The antibody covers a largely helical surface of a Sphingomonas histidine kinase, where methionines, leucines and isoleucines lie beside a stretch rich in acidic residues.

The target sequence is: MTADEMIRIQMTAAGMLMEDLSAKMVLDPLHPDRPQELRELAVDLNTIAEAVDSIRRVGPAGRE

The starting antibody Fv is: VH: QVQLVQSGAEVKKPGASVKVSCKASGYNIEDFFTNWMRQAPGQGLEWMGWIFQKYDEITYADKFQGRVTFTLDTSISTAYMELSRLRSDDTAVYYCARPLNINSKLDYWGQGTLVTVSS VL: DVVMTQSPLSLPVTLGQPASISCRSSQSLVDSKGNYLSHWYLQKPGQSPQLLIYLLLVRYSGVPDRFSGSGSGTDFTLKISRVEAEDVGVYYCMQSIQRPYTFGQGTKLEIK

Predicted complex (target, then binder):
């Protein structure tokens, strides 16, 4: 599996996480769980960002 | 902080029923799927189904259809799994689990409840 | 039902060495949007299962980067670059492309 494919999967996962919370925010923005859900989303997104950063450190051949 | 605390171990005779509780704290239990799994001694994990009461979404795995019931009591933030007509091969540890944001991403698990069915 | 078949079922590993666990599904786990609906859980001795990897290769928060996932539509691999003592337990692959969700049989990893 290439670095590009791996990063695409990471970014797709980030999109799914954000889409789930975005739908909840539109439907019921005053729900008391929203701040904690945002904090948990931030943890998941930071973990994805670390993974993308790690994949990008693959040497010149890694783009393929 | 999200936490799932399950009821204590149970010993039952064949033909009886058991009702396992799963008390949720740190979230509104009706806003998330509550999944139920079991694990027979020395065996792997088996998904039993889920409940999401807000949308009347209840799924029972076919193997348990007709014998298992999932319910919620939102006033005490507790999910229940009731399994009827117990047999010795229902001896297992039963787990509740909750996703955060993707239904199959089971972020939080209860500690498990051992149900022993013996004559 | 989707069948998830793991190999090996028993995996003794020397501390500090790499480990690899394979899982095969009876059908593709790729959805219409291109998502891979395969996941990995670890059950340490005496504990509840815990999520390691979701959506093929995405590490759960707090999971060390020595754990990595890879695969295709029907073949999936979990790799541990250097096994540590706390990695002992039973590893399960899981699919969520359709209900019922199903797990592989488990791979027991132990230090030899």
């Amino acid at each position: 599996m290439t670095a590009d494919e791996m990063i695409r999967i990471q970014m797709t996962a980030a999109g799914m996480l954000m889409e789930d919370l975005s739908a909840k925010m539109v439907l019921d923005p005053l729900h008391p769980d929203r701040p904690q859900e945002l904090r948990e989303l931030a943890v998941d997104l930071n973990t994805i960002a670390e993974a993308v950063d790690s994949i990008r450190r693959v040497g010149p051949a890694g783009r393929e | 902080q999200v936490q799932l605390v399950q009821s204590g171990a149970e010993v039952k005779k064949p033909g009886a029923s058991v009702k396992v509780s799963c008390k949720a704290s740190g979230y509104n239990i009706e806003d998330f799927f509550t999944n139920w799994m079991r694990q027979a001694p020395g065996q792997g994990l088996e998904w039993m189904g889920w409940i999401f009461q807000k949308y009347d979404e209840i799924t029972y795995a076919d193997k348990f259809q007709g014998r298992v019931t999932f319910t919620l009591d939102t006033s005490i933030s507790t999910a229940y799994m009731e399994l009827s007509r117990l047999r010795s091969d229902d001896t297992a540890v039963y787990y509740c689990a909750r996703p955060l944001n993707i239904n199959s991403k089971l972020d939080y698990w209860g500690q498990g409840t051992l149900v022993t069915v013996s004559s | 039902d989707v069948v998830m078949t793991q190999s090996p079922l028993s995996l003794p590993v020397t501390l500090g060495q790499p480990a690899s666990i394979s899982c095969r599904s009876s059908q593709s786990l790729v959805d219409s949007k291109g998502n891979y609906l395969s996941h990995w859980y670890l059950q340490k001795p005496g504990q509840s299962p815990q999520l390691l990897i979701y959506l093929l290769l995405v590490r759960y928060s707090g999971v060390p980067d020595r754990f990595s996932g890879s695969g295709s539509g029907t073949d999936f691999t979990l790799k541990i670059s250097r096994v540590e003592a706390e990695d002992v337990g039973v590893y399960y692959c899981m699919q969520s492309i359709q209900r019922p969700y199903t797990f592989g049989q488990g791979t027991k990893l132990e230090i030899k």

All structures and binding effects here are a prediction model's presumably reasonable estimates, not measurements. Numbering runs sequentially along each chain, and residues without a heavy-chain or light-chain label belong to the target. Each step edits the current lead, initially the starting antibody.

## Step 1

What happens with valine in place of heavy-chain Ile102, tyrosine in place of light-chain Asn35 and methionine in place of light-chain Leu57? The isoleucine touches Met16 and Leu17, the asparagine Met16, and the leucine Met6, Ile9 and Gln10.

Computed binding goes down. The tyrosine adds Thr12 and the methionine trades Gln10 for Met1, but the valine loses Leu17. Heavy-chain Lys105 also loses its Asp44 salt bridge, a possible cause.

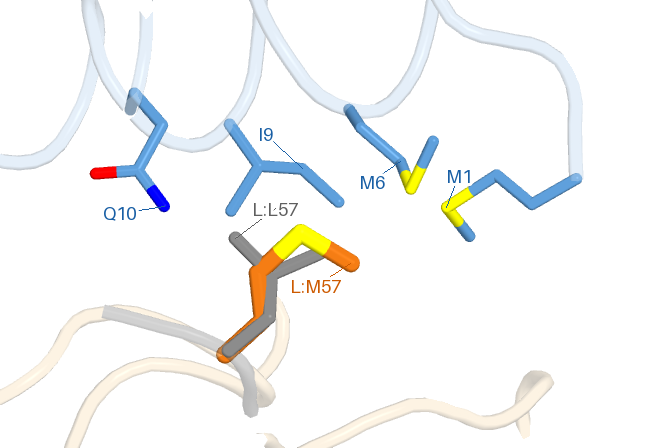
Methionine (orange) in place of light-chain Leu57 (gray), with target Met1, Met6, Ile9 and Gln10 (blue). These views use one predicted model apiece and draw its polar contacts as dashes; the description keeps to bonds found in a majority of the models.

## Step 2

How does glutamine in place of light-chain Leu57 fare against Met6, Ile9 and Gln10?

It is predicted to bind more weakly. Despite hydrogen bonds to Met6 and Gln10, a polar amide probably suits this greasy patch less than leucine does.

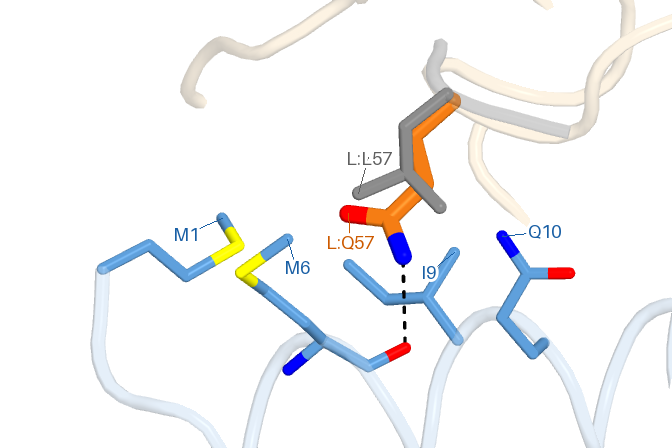
Glutamine in place of light-chain Leu57, beside Met6, Ile9 and Gln10.

## Step 3

What about heavy-chain tyrosine in place of Phe32, phenylalanine in place of Leu100, lysine in place of Asn103 and arginine in place of Lys105? Respectively, the originals graze Glu37 and its surroundings, touch Glu40, make no lasting contact and pair with Asp44.

Computed binding rises sharply, making this the current lead. The tyrosine hydrogen-bonds to Glu37, the phenylalanine covers Glu37 and Glu40, and the arginine keeps the salt bridge. Engaging Glu37 may explain the gain, though no edit is isolated.

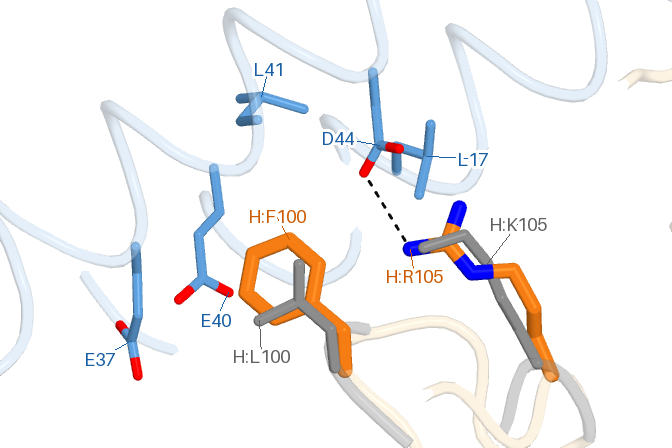
Phenylalanine and arginine in place of heavy-chain Leu100 and Lys105, near Glu37, Glu40 and Asp44.

## Step 4

Heavy-chain Asp31 hydrogen-bonds to His31 of the target. What does asparagine in its place do?

The edit is expected to enhance affinity and is kept. Asparagine rests against His31 and hydrogen-bonds to Asp33 and Glu37. A neutral hydrogen-bond donor likely suits these acids better than another negative charge.

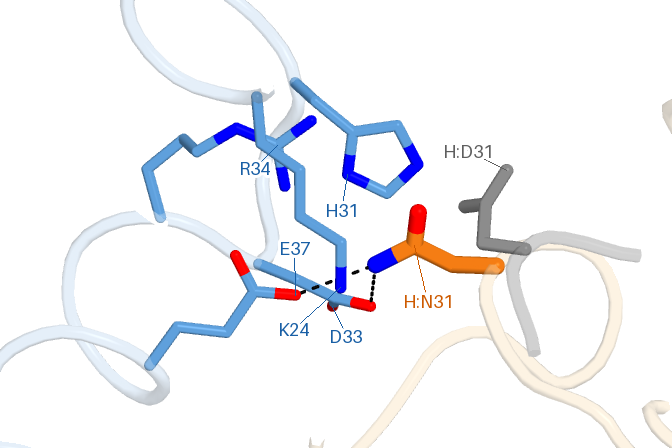
Asparagine in place of heavy-chain Asp31, with His31, Asp33 and Glu37.

## Step 5

What follows from heavy-chain serines in place of Asn28 and Asn101, glutamate in place of heavy-chain Lys54, and leucine in place of light-chain Ser38? The first asparagine touches His31 and Asp33, the second Leu17 and Asp20. The lysine pairs with Asp28, and the old serine has no steady partner.

Predicted affinity hardly moves, so the current lead stays. The Asp28 salt bridge and a Leu17 contact disappear while the Asp33 hydrogen bonds survive, suggesting that bridge is dispensable.

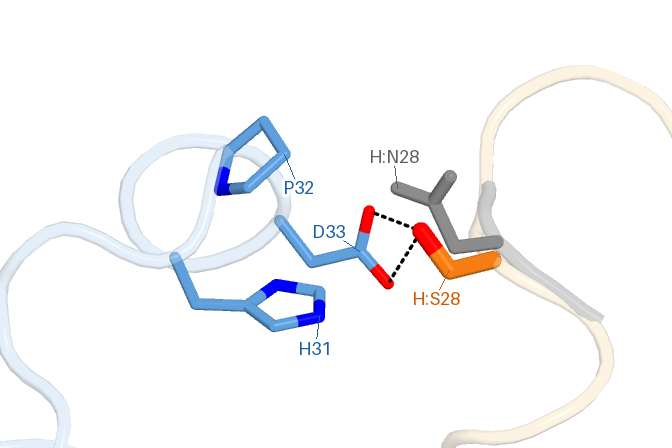
Serine in place of heavy-chain Asn28, beside His31, Pro32 and Asp33.

## Step 6

Heavy-chain Arg105 forms a salt bridge with Asp44. What if tyrosine takes its place?

Computed binding falls steeply. Tyrosine merely brushes Leu17, and heavy-chain Asn31 loses its bonds to Asp33 and Glu37. Asp44 apparently needs a positive partner.

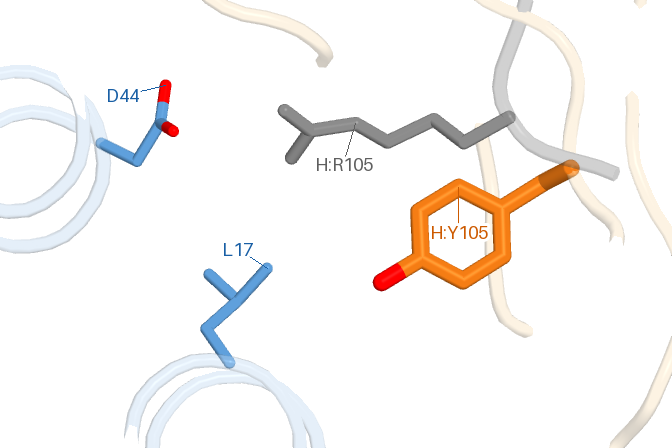
Tyrosine in place of heavy-chain Arg105, with Leu17 and Asp44.

## Step 7

How about heavy-chain arginine in place of Phe100, histidine in place of Asn101, and lysines in place of Arg105 and Tyr108? The phenylalanine touches Leu17, Glu37, Glu40 and Leu41, and the asparagine Leu17 and Asp20. The old arginine pairs with Asp44, and the tyrosine grazes Glu40.

Expected affinity is about unchanged, and the edits are dropped. The new arginine pairs with Glu40, histidine hydrogen-bonds to Asp20, and heavy-chain Lys105 holds Asp44. Polar gains may offset lost packing.

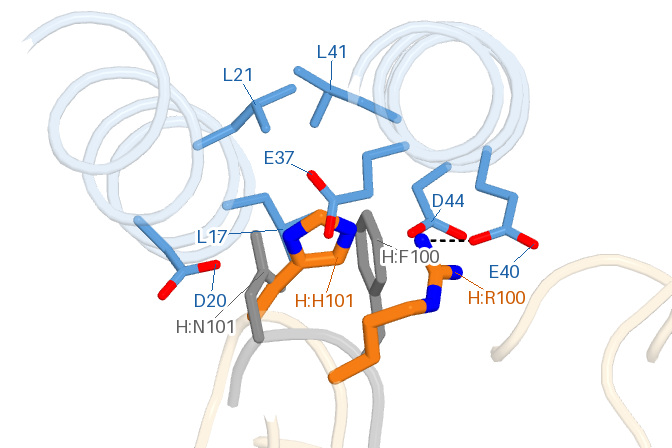
Arginine and histidine in place of heavy-chain Phe100 and Asn101, near Leu17, Asp20 and Glu40.

## Step 8

What comes of asparagine in place of light-chain Val58, which nestles against Gln10, Ala13 and Ile48?

This design is predicted to bind far more weakly. Asparagine hydrogen-bonds to Gln10 but gives up the nonpolar packing, which probably matters more.

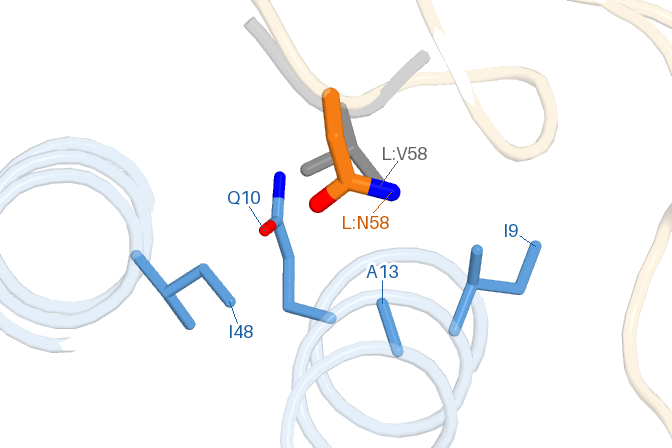
Asparagine in place of light-chain Val58, among Gln10, Ala13 and Ile48.

## Step 9

What about isoleucine in place of heavy-chain Gly26, with light-chain arginine in place of Tyr54, tryptophan in place of Leu56 and phenylalanine in place of Leu57? The first three originals only skim the target, while the last sits against Met6, Ile9 and Gln10.

Computed binding drops greatly, and no reliable pose emerges. Crowding by larger side chains is conceivable, but there are no contacts to judge by.

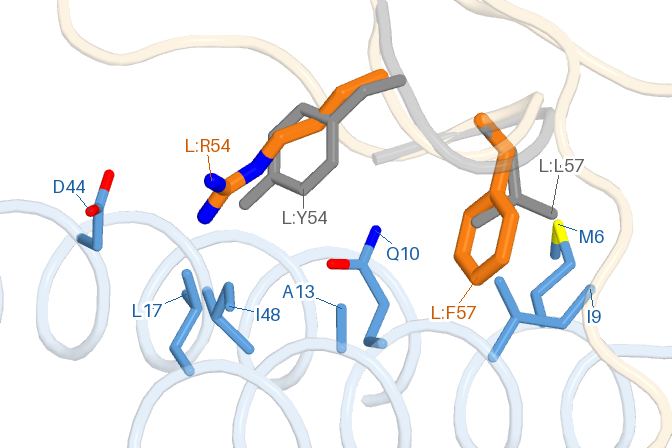
Phenylalanine and arginine in place of light-chain Leu57 and Tyr54, overlaid on the earlier pose near Met6, Ile9 and Ile48.

## Step 10

How do heavy-chain tryptophan in place of Tyr32, aspartate in place of Asn101 and phenylalanine in place of Tyr108 fare? The originals respectively hydrogen-bond to Glu37, touch Leu17 and Asp20, and graze Glu40.

They are expected to reduce affinity severely. Tryptophan touches Glu37 without the hydrogen bond, and aspartate leaves Leu17 while staying near Asp20. Lost bonds and charge repulsion could both contribute.

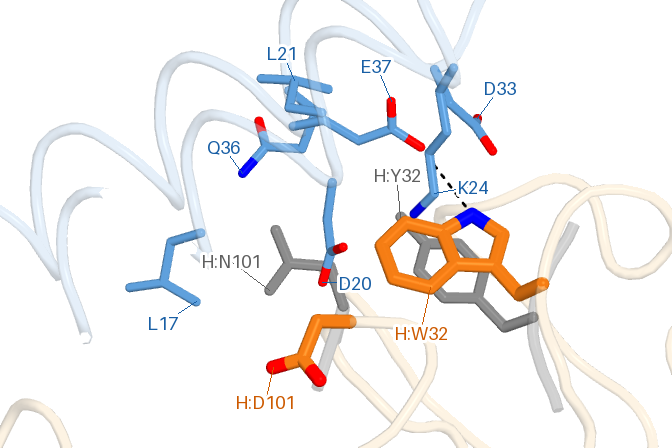
Tryptophan and aspartate in place of heavy-chain Tyr32 and Asn101, with Leu17, Asp20 and Glu37.

## Step 11

What does leucine do in place of heavy-chain Tyr108, which just reaches Glu40?

Computed binding stays roughly level, and the tyrosine remains. Leucine makes no lasting contact, but there was presumably little to lose.

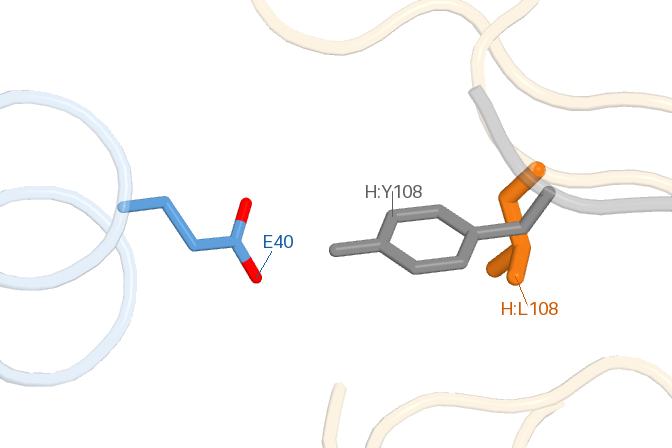
Leucine in place of heavy-chain Tyr108, near Glu40.

## Step 12

What results from heavy-chain phenylalanine in place of Asn28 and serine in place of Asn101, plus leucine in place of light-chain Ile97? The first asparagine engages His31 and Asp33, the second Leu17 and Asp20, and the isoleucine nothing steadily.

The design is predicted to bind more tightly and becomes the current lead. Phenylalanine spreads over His31, Pro32 and Asp33, while serine adds Leu21 and a hydrogen bond to Asp20. Heavy-chain Tyr108 now hydrogen-bonds to Glu40. The same serine brought no net gain in step 5's combination, so the ring may matter, but neither step isolates it.

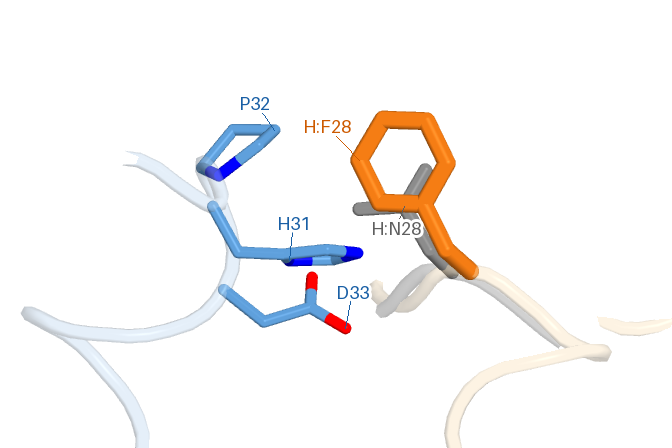
Phenylalanine in place of heavy-chain Asn28, beside His31, Pro32 and Asp33.

## Step 13

How about arginine in place of heavy-chain Lys54, with light-chain aspartate in place of Tyr36 and tyrosine in place of Leu57? The lysine pairs with Asp28 near Arg34, the old tyrosine touches Met1 and Ile9, and the leucine Met6, Ile9 and Gln10.

Predicted affinity plunges. Without a trustworthy pose the cause is uncertain, though charge and bulk may disrupt the nonpolar patch.

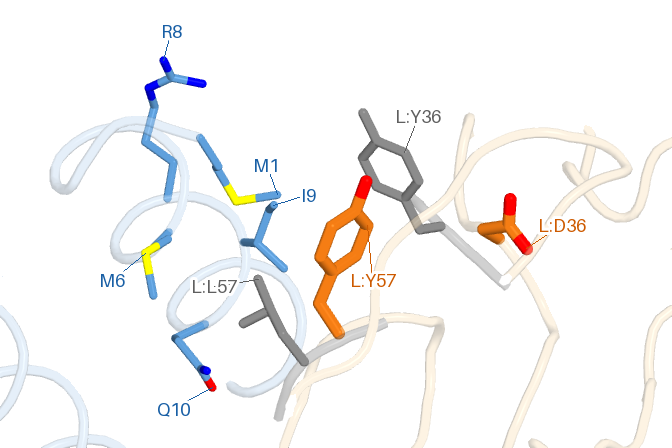
Tyrosine and aspartate in place of light-chain Leu57 and Tyr36, near Met1, Met6 and Ile9.

## Step 14

What happens with aspartate in place of heavy-chain Ser101, plus light-chain tyrosine in place of Leu55, valine in place of Leu56 and alanine in place of Tyr60? The serine engages Leu17, Asp20 and Leu21, the first leucine Ala13 and Met16, and the second Met1. The old tyrosine grazes Thr47.

Much weaker binding is predicted. Aspartate and valine lose their positions' contacts, whereas the new tyrosine retains Ala13 and Met16. As in step 10, repulsion from Asp20 is a suspect.

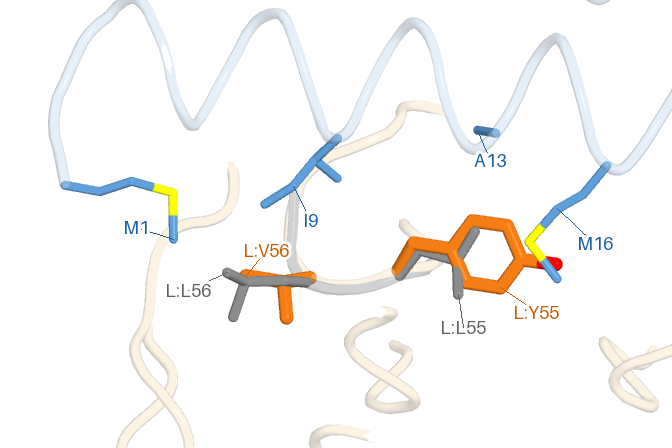
Tyrosine and valine in place of light-chain Leu55 and Leu56, with Met1, Ala13 and Met16.

## Step 15

Light-chain Leu56 leans on Met1. What if isoleucine takes its place?

Computed binding goes down. Isoleucine shifts to Ile9, and heavy-chain packing against Met16 and Glu37 is lost. The different branching may nudge the whole interface.

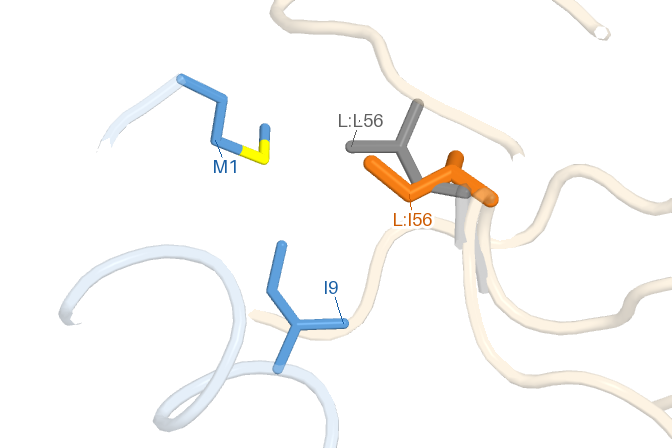
Isoleucine in place of light-chain Leu56, beside Met1 and Ile9.

## Step 16

What comes of tyrosine in place of heavy-chain Asn31, which touches His31 and hydrogen-bonds to Asp33 and Glu37?

The edit is expected to reduce affinity. The ring keeps His31 but forms neither hydrogen bond, which likely explains the loss.

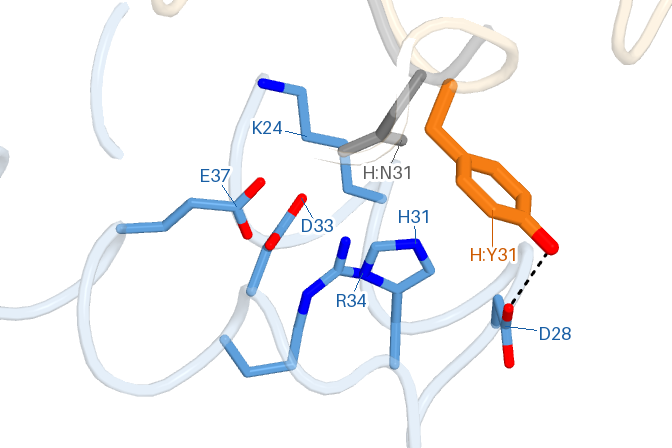
Tyrosine in place of heavy-chain Asn31, with His31, Asp33 and Glu37.

## Step 17

What about heavy-chain lysine in place of Tyr27, tryptophan in place of Phe28 and aspartate in place of Phe100, plus threonine in place of light-chain Val58? The tyrosine grazes Asp33. The first phenylalanine covers His31 through Asp33, and the second Leu21, Glu37, Glu40 and Leu41. The valine touches Ile9, Gln10, Ala13 and Ile48.

Computed binding declines sharply. Tryptophan retains only Asp33, while threonine keeps most of valine's contacts. Aspartate sheds the ring's packing and faces negative Glu40, plausibly a major cost, though the edits cannot be separated.

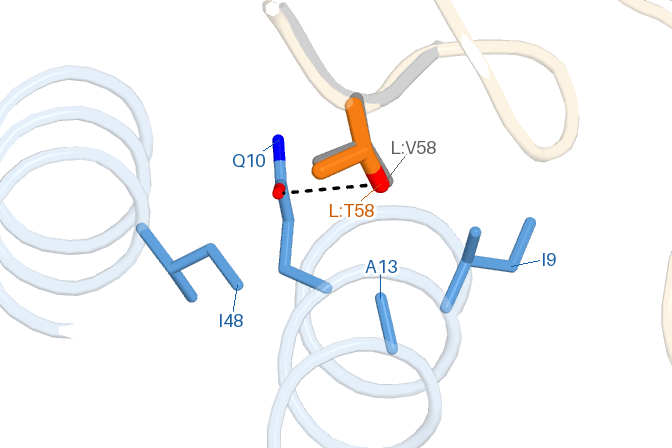
Threonine in place of light-chain Val58, among Ile9, Gln10, Ala13 and Ile48.

## What the predictions favor

The best design carries the edits of steps 3, 4 and 12 and is predicted to bind far more tightly than the start.

Its sequence is: VH: QVQLVQSGAEVKKPGASVKVSCKASGYFIENYFTNWMRQAPGQGLEWMGWIFQKYDEITYADKFQGRVTFTLDTSISTAYMELSRLRSDDTAVYYCARPFSIKSRLDYWGQGTLVTVSS VL: DVVMTQSPLSLPVTLGQPASISCRSSQSLVDSKGNYLSHWYLQKPGQSPQLLIYLLLVRYSGVPDRFSGSGSGTDFTLKISRVEAEDVGVYYCMQSLQRPYTFGQGTKLEIK

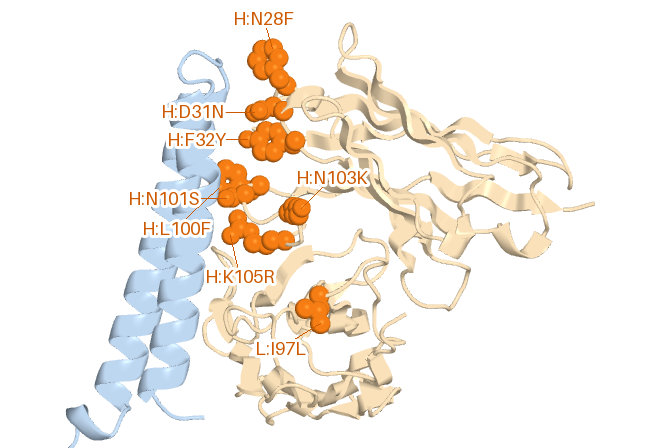
The final complex, with the target pale blue, the antibody pale orange and changed side chains as orange spheres.

Along the acidic stretch, the predictions favor a positive charge at heavy-chain position 105 for Asp44, and neutral hydrogen-bond donors: heavy-chain Asn31 for Asp33 and Glu37, heavy-chain Tyr32 for Glu37, and heavy-chain Ser101 for Asp20. Heavy-chain Phe28 and Phe100 supply broad packing. Of these positions, only 31 and 105 are tested alone.

On the nonpolar patch around Met1, Met6, Ile9, Ala13 and Ile48, they favor keeping the aliphatic light-chain Leu56, Leu57 and Val58. They disfavor trading that packing for hydrogen bonds, placing acids opposite Asp20, Asp33 or Glu40 and, less certainly, crowding the light-chain contacts with aromatic rings.